The starting design is a 63-residue minibinder aimed at a protease from Pedobacter, possibly just one domain of it. Everything here, structures and outcomes alike, is computed rather than measured, so real binding could turn out differently.

Target sequence: MLKLKFILPAVLIVIASCNQKVYNPKGEGASGIPSDSLFVVLKINDVTKTGEQPKLQFTVHNEHSAEKSFCKWHTPFEPLMSKYLDIRDENGIEVAYKGPMAKRIMPPPAESYLVVKPKDTISANLDLLNAYQLEVGKKYTVSYNSSAVSGIKALNVVTFKYIK

Starting design: DLLYYSNDSYEPFGGSVLLLKNMSKKEIKKSIKLFLKYNPGYKFEKLYYNKKDGYFYAVFVRK

Predicted structure:
Amino acid sequence: MLKLKFILPAVLIVIASCNQKVYNPKGEGASGIPSDSLFVVLKINDVTKTGEQPKLQFTVHNEHSAEKSFCKWHTPFEPLMSKYLDIRDENGIEVAYKGPMAKRIMPPPAESYLVVKPKDTISANLDLLNAYQLEVGKKYTVSYNSSAVSGIKALNVVTFKYIK
Amino acid sequence: DLLYYSNDSYEPFGGSVLLLKNMSKKEIKKSIKLFLKYNPGYKFEKLYYNKKDGYFYAVFVRK
């Protein structure tokens, strides 16, 4: 009887299980994006009552070891100067954007870029009623669709109810 | 009917236009002030109304 046979099965199973890629969600951001990029996490309270603002939190994460930057155009860091959200009701009908629309020539000047320090975040809040008209009694889904301008993508969408 | 310069000429013209519709004069002034707050390298040049498309045009140029 080889003691290698007894040791090998037990050690291999334990070591292989500990080394699975699926094992380490701890290094991930809000939804598992690799740590070498900037990404956005969206947050909103599940319920907003009339008389309150549905306040979207837009958080940029830098999980990289180096400084990263993004263009603040089409983000809440230059709040509601263009249409950069897709807000839809339960039937998939888009809510019209009623805010200002900036028209600009590319590329953005250097002062339009914001820096996120290594392993850090920056956030901005956006009051959605400033540019969107919502109906009481409806549920809405908010997504960010302007990564081509800002250079950053959101990992998630958010949903909220707008009630009396 | 929008005039945009190429990126090759971006710096000399340095311009941005804010399109504003269905807004009061107070809301337009607030939008202009907000643009300047977040874009301090620009100055407001003029405001005009385009009857063909129904937009107010706030024109900004780089300082």

In the model, the binder lays its first strand along the target strand M101–K103. V17 and L19 pair with K103 and M101 through backbone hydrogen bonds, while L18 reaches M81, P100 and A102. Near the binder's N-terminus, Y4 covers K103 and R104. L20 and M23 rest against the loop around P100, with M23 also touching G99. On the first helix, L34 and F35 meet M81, and Y38 sits over F77, E78 and P79 while its backbone bonds to K72. Next to it, N39 hydrogen-bonds to E78. At the far end, R62 lies against P109 and forms a salt bridge with E111. The site is therefore mixed: methionines and prolines for nonpolar contact, with K103 and R104 positive and E78 and E111 negative.

Each variant below is compared with the template, meaning the best design so far.

### Variant 1: N7M and V17D

N7 sits in the N-terminal loop without a lasting target contact. V17, in the first strand, pairs with K103 through its backbone. The mutations put a nonpolar side chain at 7 and an acid at 17.

This variant ranks far worse, and the starting design remains the template. The model no longer places the binder with confidence, so its new contacts cannot be read. One plausible factor is that a charged aspartate is a poor replacement for a nonpolar valine in the pairing strand, but N7M changes at the same time.

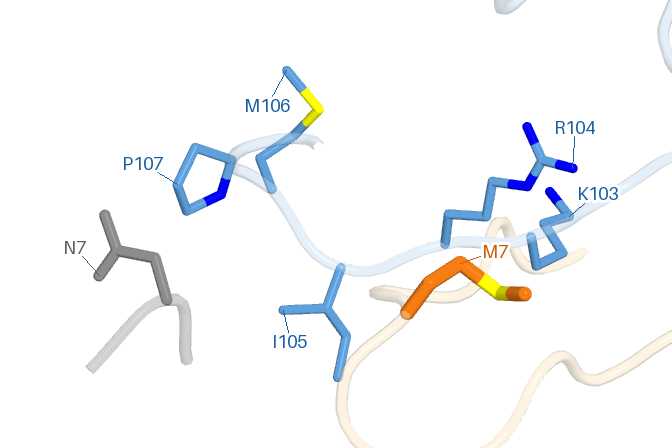
N7M laid onto the template's pose, with the old side chain in gray, the new one in orange and target residues K103, R104, I105, M106 and P107 in blue. Each close-up shows one of several predicted models, with close polar atoms joined by dashes; the text follows the consensus of the predictions, so the two can differ.

### Variant 2: Y5F and M23L

Y5 is a loop residue with no steady partner on the target at this stage. M23, in the loop after the first strand, lies against G99 and P100. Both mutations keep the side chains largely nonpolar: Y5F removes a hydroxyl, and M23L swaps a flexible chain for a branched one.

Predicted affinity is lower, and the template is unchanged. No reliable docked arrangement emerges, so the contacts do not explain the loss or assign it to either mutation.

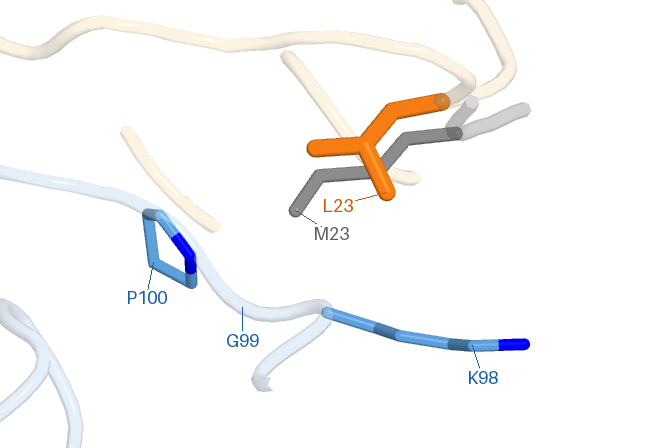
M23L beside target residues K98, G99 and P100.

### Variant 3: V17M and R62G

Position 17 changes again, this time from valine to the longer, still nonpolar methionine. In the third strand, R62 touches P109 and forms the salt bridge with E111; glycine replaces it.

The modelled interface deteriorates badly, and the template stays as it was. The binder's placement is again uncertain. Glycine has no side chain with which to answer E111's charge, which probably hurts, though the share due to V17M is unknown.

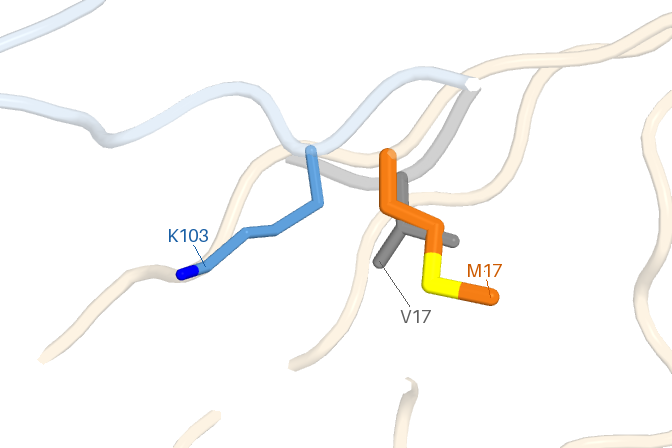
V17M laid onto the template's pose, near target residue K103.

### Variant 4: L2F and Y4F

L2 has no steady contact in the template, whereas Y4 lies over K103 and R104. Both become phenylalanine, so position 2 gains an aromatic ring and position 4 keeps its ring but loses the hydroxyl.

The variant ranks worse and is not carried forward. With no dependable pose, the cause stays open. Loss of the tyrosine's polar hydroxyl beside two charged residues may matter, but L2F could equally be responsible.

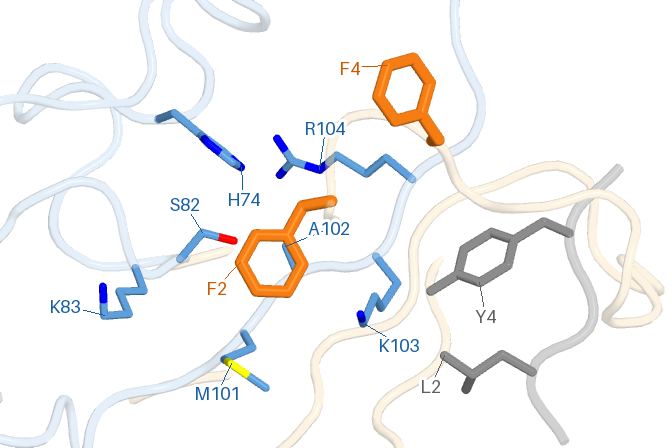
L2F and Y4F laid onto the template's pose, with target residues H74, S82, K83, M101, A102, K103 and R104.

### Variant 5: S16V and V17Y

These neighbours open the first strand. S16 only grazes K103 and R104, and V17 makes its backbone pairing with K103. The mutations replace a small polar residue with a nonpolar one at 16, and a small nonpolar residue with a large aromatic one at 17.

Predicted affinity increases by a large margin, and this variant becomes the new template. V16 now rests on R104, and Y17 keeps the backbone bond to K103. The binder also settles differently: L2 pairs with R104 through its backbone, and L3 reaches W73 and M106, while L19 loses K103 and L20 loses P100. The added nonpolar surface probably helps, but the two mutations cannot be separated.

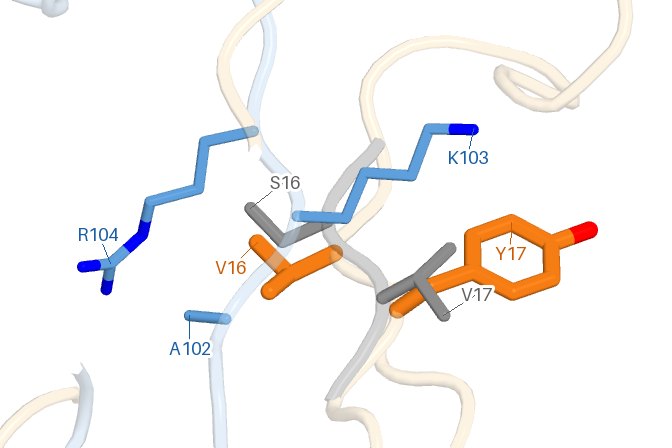
S16V and V17Y beside target residues A102, K103 and R104.

### Variant 6: S31N and N50S

S31, on the first helix, touches P100. N50, in the second strand, is away from the target. The mutations lengthen the polar side chain at 31 and shorten the one at 50.

The variant ranks better than the template and replaces it. N31 keeps the contact with P100, and S50 still touches nothing. Elsewhere L2 gains M101, while L34 gives up P79. These modest changes do not clearly explain the improvement, and either mutation could be behind it.

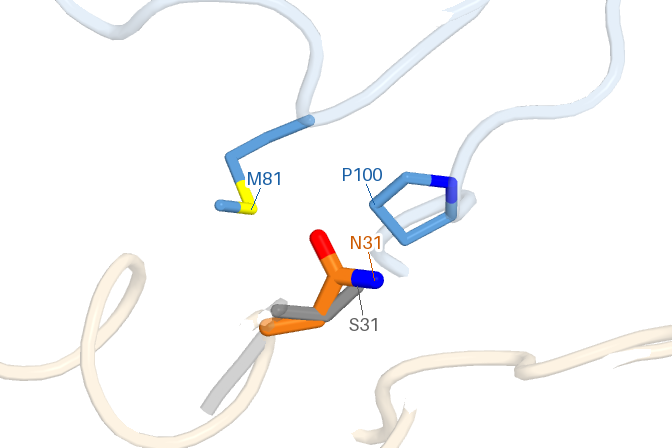
S31N beside target residues M81 and P100.

### Variant 7: L19G and N39Y

L19, in the first strand, pairs with M101 through its backbone and covers it with its side chain. N39, just after the first helix, now hydrogen-bonds to both E78 and R104. One mutation strips a side chain away; the other puts in a large aromatic one.

Predicted affinity decreases, so the template stands. G19 keeps the backbone pairing but loses its side-chain contact with M101. Y39 holds the bond to E78 and adds contact with K72, but lets go of R104. The missing nonpolar side chain at 19 is a likely contributor, though this pair alone does not prove it.

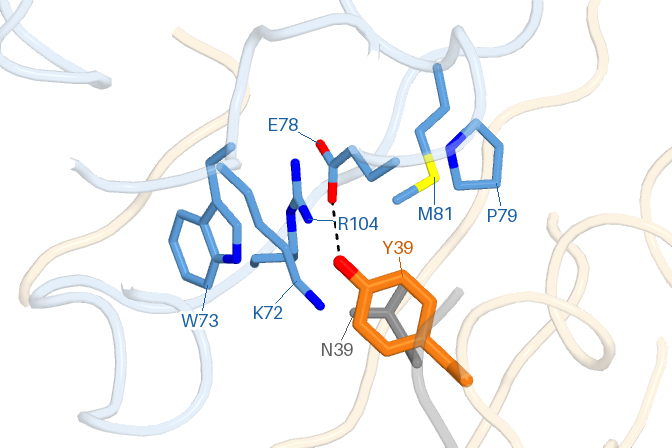
N39Y beside target residues K72, W73, E78, P79, M81 and R104.

### Variant 8: S6T and Y38F

S6 just brushes I105. Y38, near the end of the first helix, lies against E78 and P79, and its backbone bonds to K72. S6T adds a methyl group, and Y38F removes only a hydroxyl.

The modelled interface is worse, and the mutations are dropped. F38 keeps every contact listed for Y38, yet L2 loses M101, K103 and its backbone bond to R104. The local contacts therefore do not explain the result; losing a polar group near E78 is one possibility.

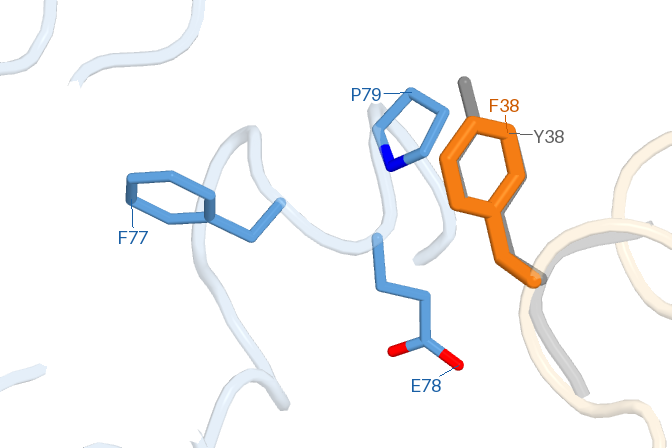
Y38F beside target residues F77, E78 and P79.

### Variant 9: D1A and Y38W

D1 makes a marginal contact with K103, and Y38 holds the position just described. Alanine removes the acid at 1, while tryptophan offers a bulkier aromatic at 38.

Predicted affinity is far lower, and the template does not change. W38 still meets E78 and P79 and keeps the backbone bond to K72, but the binder shifts and L2 again loses its contacts. Tryptophan's extra bulk may be hard to accommodate, although removing D1's negative charge near K103 could also contribute.

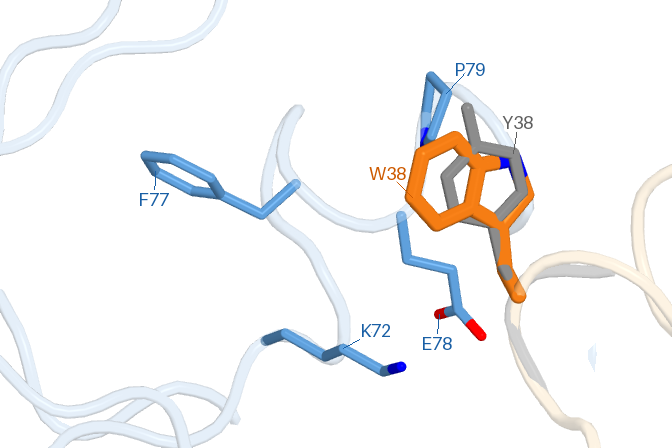
Y38W with the old binder laid onto the new pose, beside target residues K72, F77, E78 and P79.

### Variant 10: N39Y and Y48F

N39Y returns, replacing the asparagine that bonds to E78 and R104. Its companion is Y48F, in the second strand, where neither the old residue nor the new one contacts the target.

This variant ranks level with the template, which is kept. Y39 bonds to E78 and touches K72 and M81, while Y38 gains F77 but loses its backbone bond to K72. New contacts seem to offset lost ones. The result also suggests that N39Y was not the main problem when paired with L19G, unless Y48F compensates here.

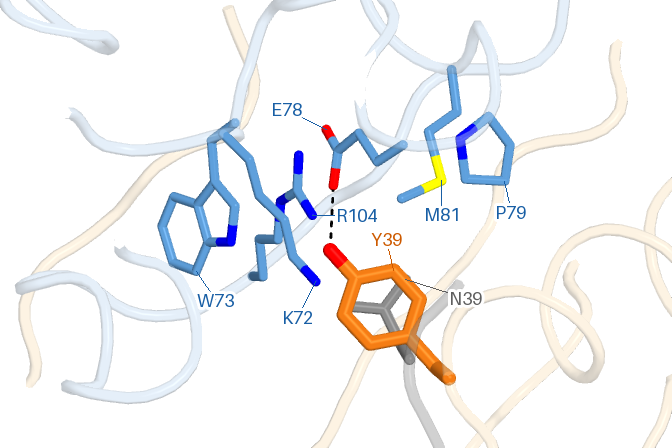
N39Y beside target residues K72, W73, E78, P79, M81 and R104.

### Variant 11: Y5E and Y17E

In the current template Y5 rests on M106, and Y17 pairs with K103 through its backbone. Both tyrosines become glutamate, trading aromatic rings for negative charge.

Predicted affinity drops, and the template holds. E17 keeps its backbone bond, but E5 has no steady contact, and L3 loses W73 and M106. A charged side chain is a poor match for nonpolar M106, which probably accounts for part of the loss.

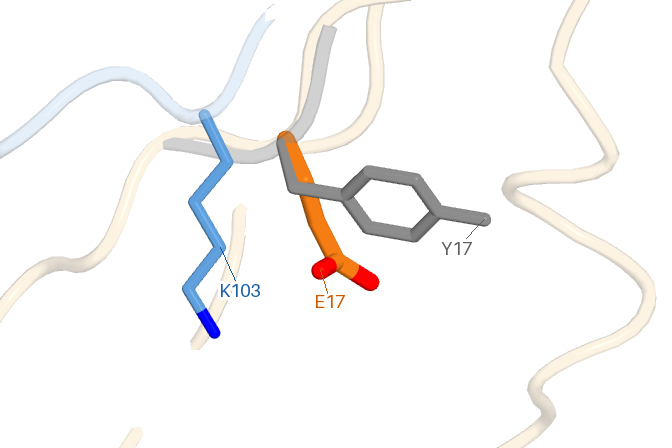
Y17E beside target residue K103.

### Variant 12: Y4M and F35Q

Y4 now covers K103, R104 and I105, with backbone bonds to R104 and M106. F35, on the first helix, meets M81. Methionine replaces the tyrosine, and polar glutamine replaces the phenylalanine.

The variant ranks far below the template, which is retained. The model gives no trustworthy placement. Polar glutamine is likely a weak partner for M81, but the effect of Y4M is mixed in.

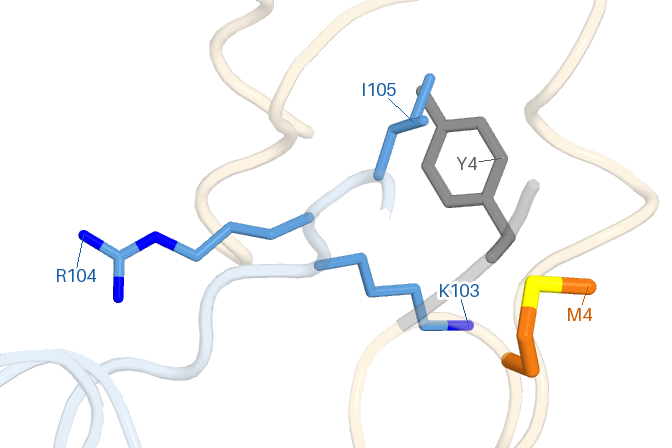
Y4M beside target residues K103, R104 and I105.

### Variant 13: Y4M and Y5L

Y4M is tried again, now beside Y5L. The original tyrosines cover K103, R104 and I105 from position 4, and M106 from position 5. Both replacements are nonpolar but not aromatic.

The predicted interface weakens, leaving the template in place. M4 and L5 make no steady contacts, and L2 lets go of the target too. Nonpolar character alone apparently does not replace the pair of tyrosines.

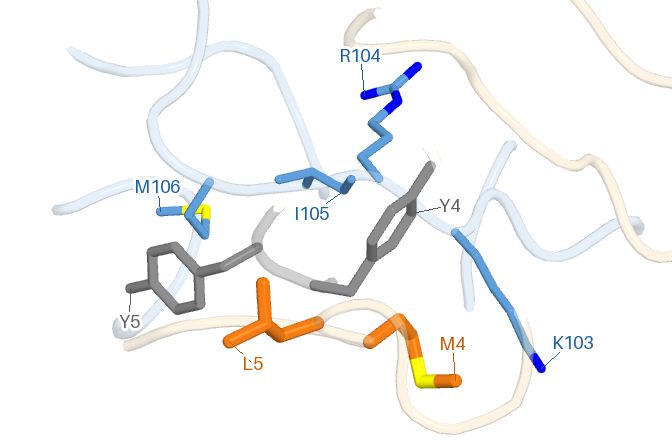
Y4M and Y5L beside target residues K103, R104, I105 and M106.

### Variant 14: Y4E and R62N

Y4 keeps its role over K103, R104 and I105, and R62 forms the salt bridge with E111. Glutamate brings a negative charge to 4; asparagine removes the positive one at 62.

This variant ranks worse and goes no further. The binder moves, E4 and N62 both lose contact, and L2 comes away as well. Uncharged asparagine cannot form a salt bridge with E111, a probable part of the cost.

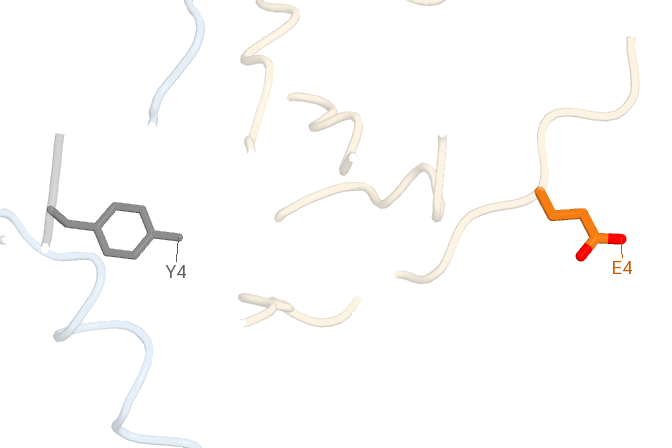
Y4E with the old binder laid onto the new pose, where no target residue is close enough to be drawn.

### Variant 15: Y4R and Y38E

The same Y4 becomes arginine, while Y38, against E78 and P79, becomes glutamate. Each mutation exchanges an aromatic ring for a charge.

Predicted affinity falls a long way, and the template survives. No firm pose is found. Both new charges face target residues of like charge, R4 near K103 and R104 and E38 near E78, so repulsion is a reasonable inference.

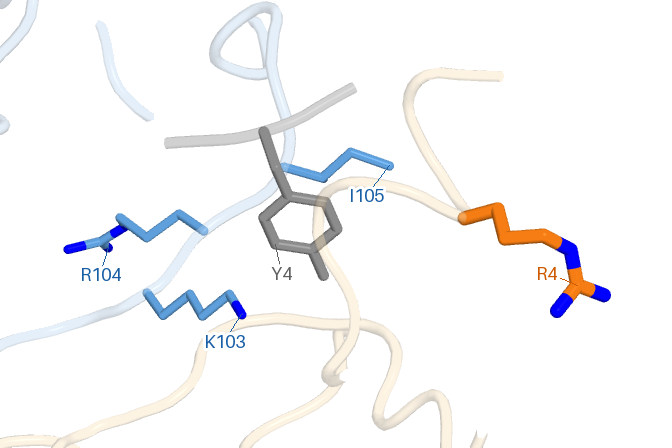
Y4R laid onto the template's pose, beside target residues K103, R104 and I105.

### Variant 16: Y5A and Y38S

Y5 covers M106, and Y38 spans E78 and P79 with its backbone bonded to K72. Both tyrosines are cut down, to alanine and serine.

The modelled interface is much poorer, and the template is kept. A5 loses M106, while S38 retains P79 but not E78 or the bond to K72. Smaller side chains leave less surface for contact, which fits the loss without dividing it between the positions.

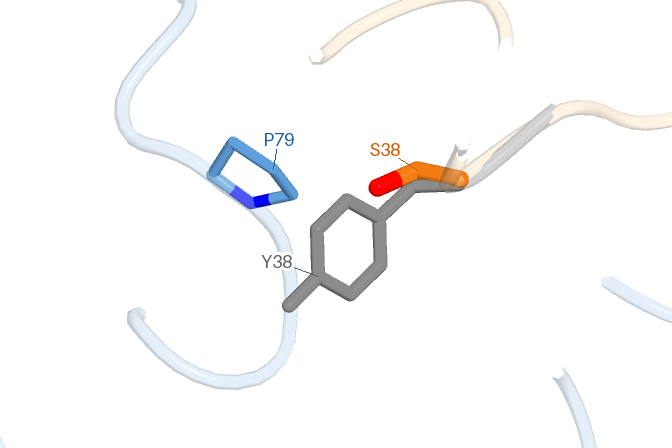
Y38S with the old binder laid onto the new pose, beside target residue P79.

### The final design

The best design overall is the template from variant 6, carrying S16V, V17Y, S31N and N50S. It ranks far better than the starting design, and its predicted interface is confident.

Final design: DLLYYSNDSYEPFGGVYLLLKNMSKKEIKKNIKLFLKYNPGYKFEKLYYSKKDGYFYAVFVRK

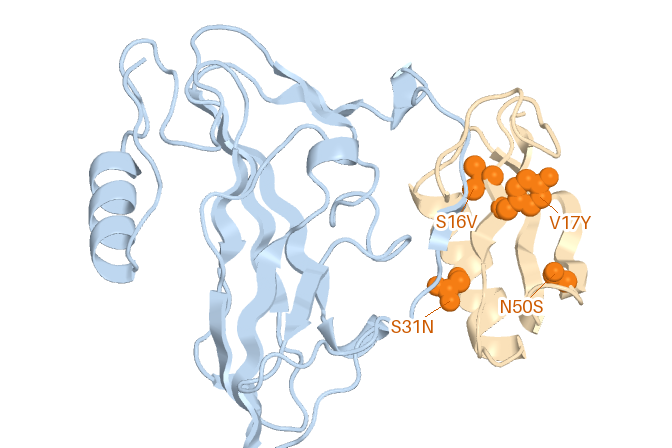
The whole final complex, with the target in pale blue, the binder in pale orange and the side chains that differ from the start shown as orange spheres.

### What this target asks of a binder

The predictions favor a first strand that pairs with M101 and K103, with valine at 16 and tyrosine at 17. That pair brings the largest gain, though its halves are never tested apart. Aspartate, methionine and glutamate at 17 all appear in poorer variants. Leucine at 19 also looks worth keeping for its cover of M101.

The N-terminal loop seems to need its tyrosines. Every replacement tried at 4 (phenylalanine, methionine, glutamate, arginine) and at 5 (phenylalanine, glutamate, leucine, alanine) falls in a variant that ranks worse, always alongside another mutation. L2 and L3 add nonpolar contact nearby, and L2's contacts vanish in many of the weaker variants.

On the helix, the predictions favor tyrosine at 38 over phenylalanine, tryptophan, glutamate or serine, and a nonpolar residue at 35 facing M81. Position 39 appears tolerant: asparagine and tyrosine both bond to E78. Asparagine at 31 comes with a gain, but N50S may share the credit. At 62, arginine suits E111, and both replacements that lose its charge accompany poorer predictions.

What to avoid, then, is charge in place of the tyrosines, especially positive charge near K103 and R104 or negative charge near E78, and the loss of nonpolar cover over the methionines. Because mutations came in pairs, testing them singly would be the clearest way to sharpen these lessons.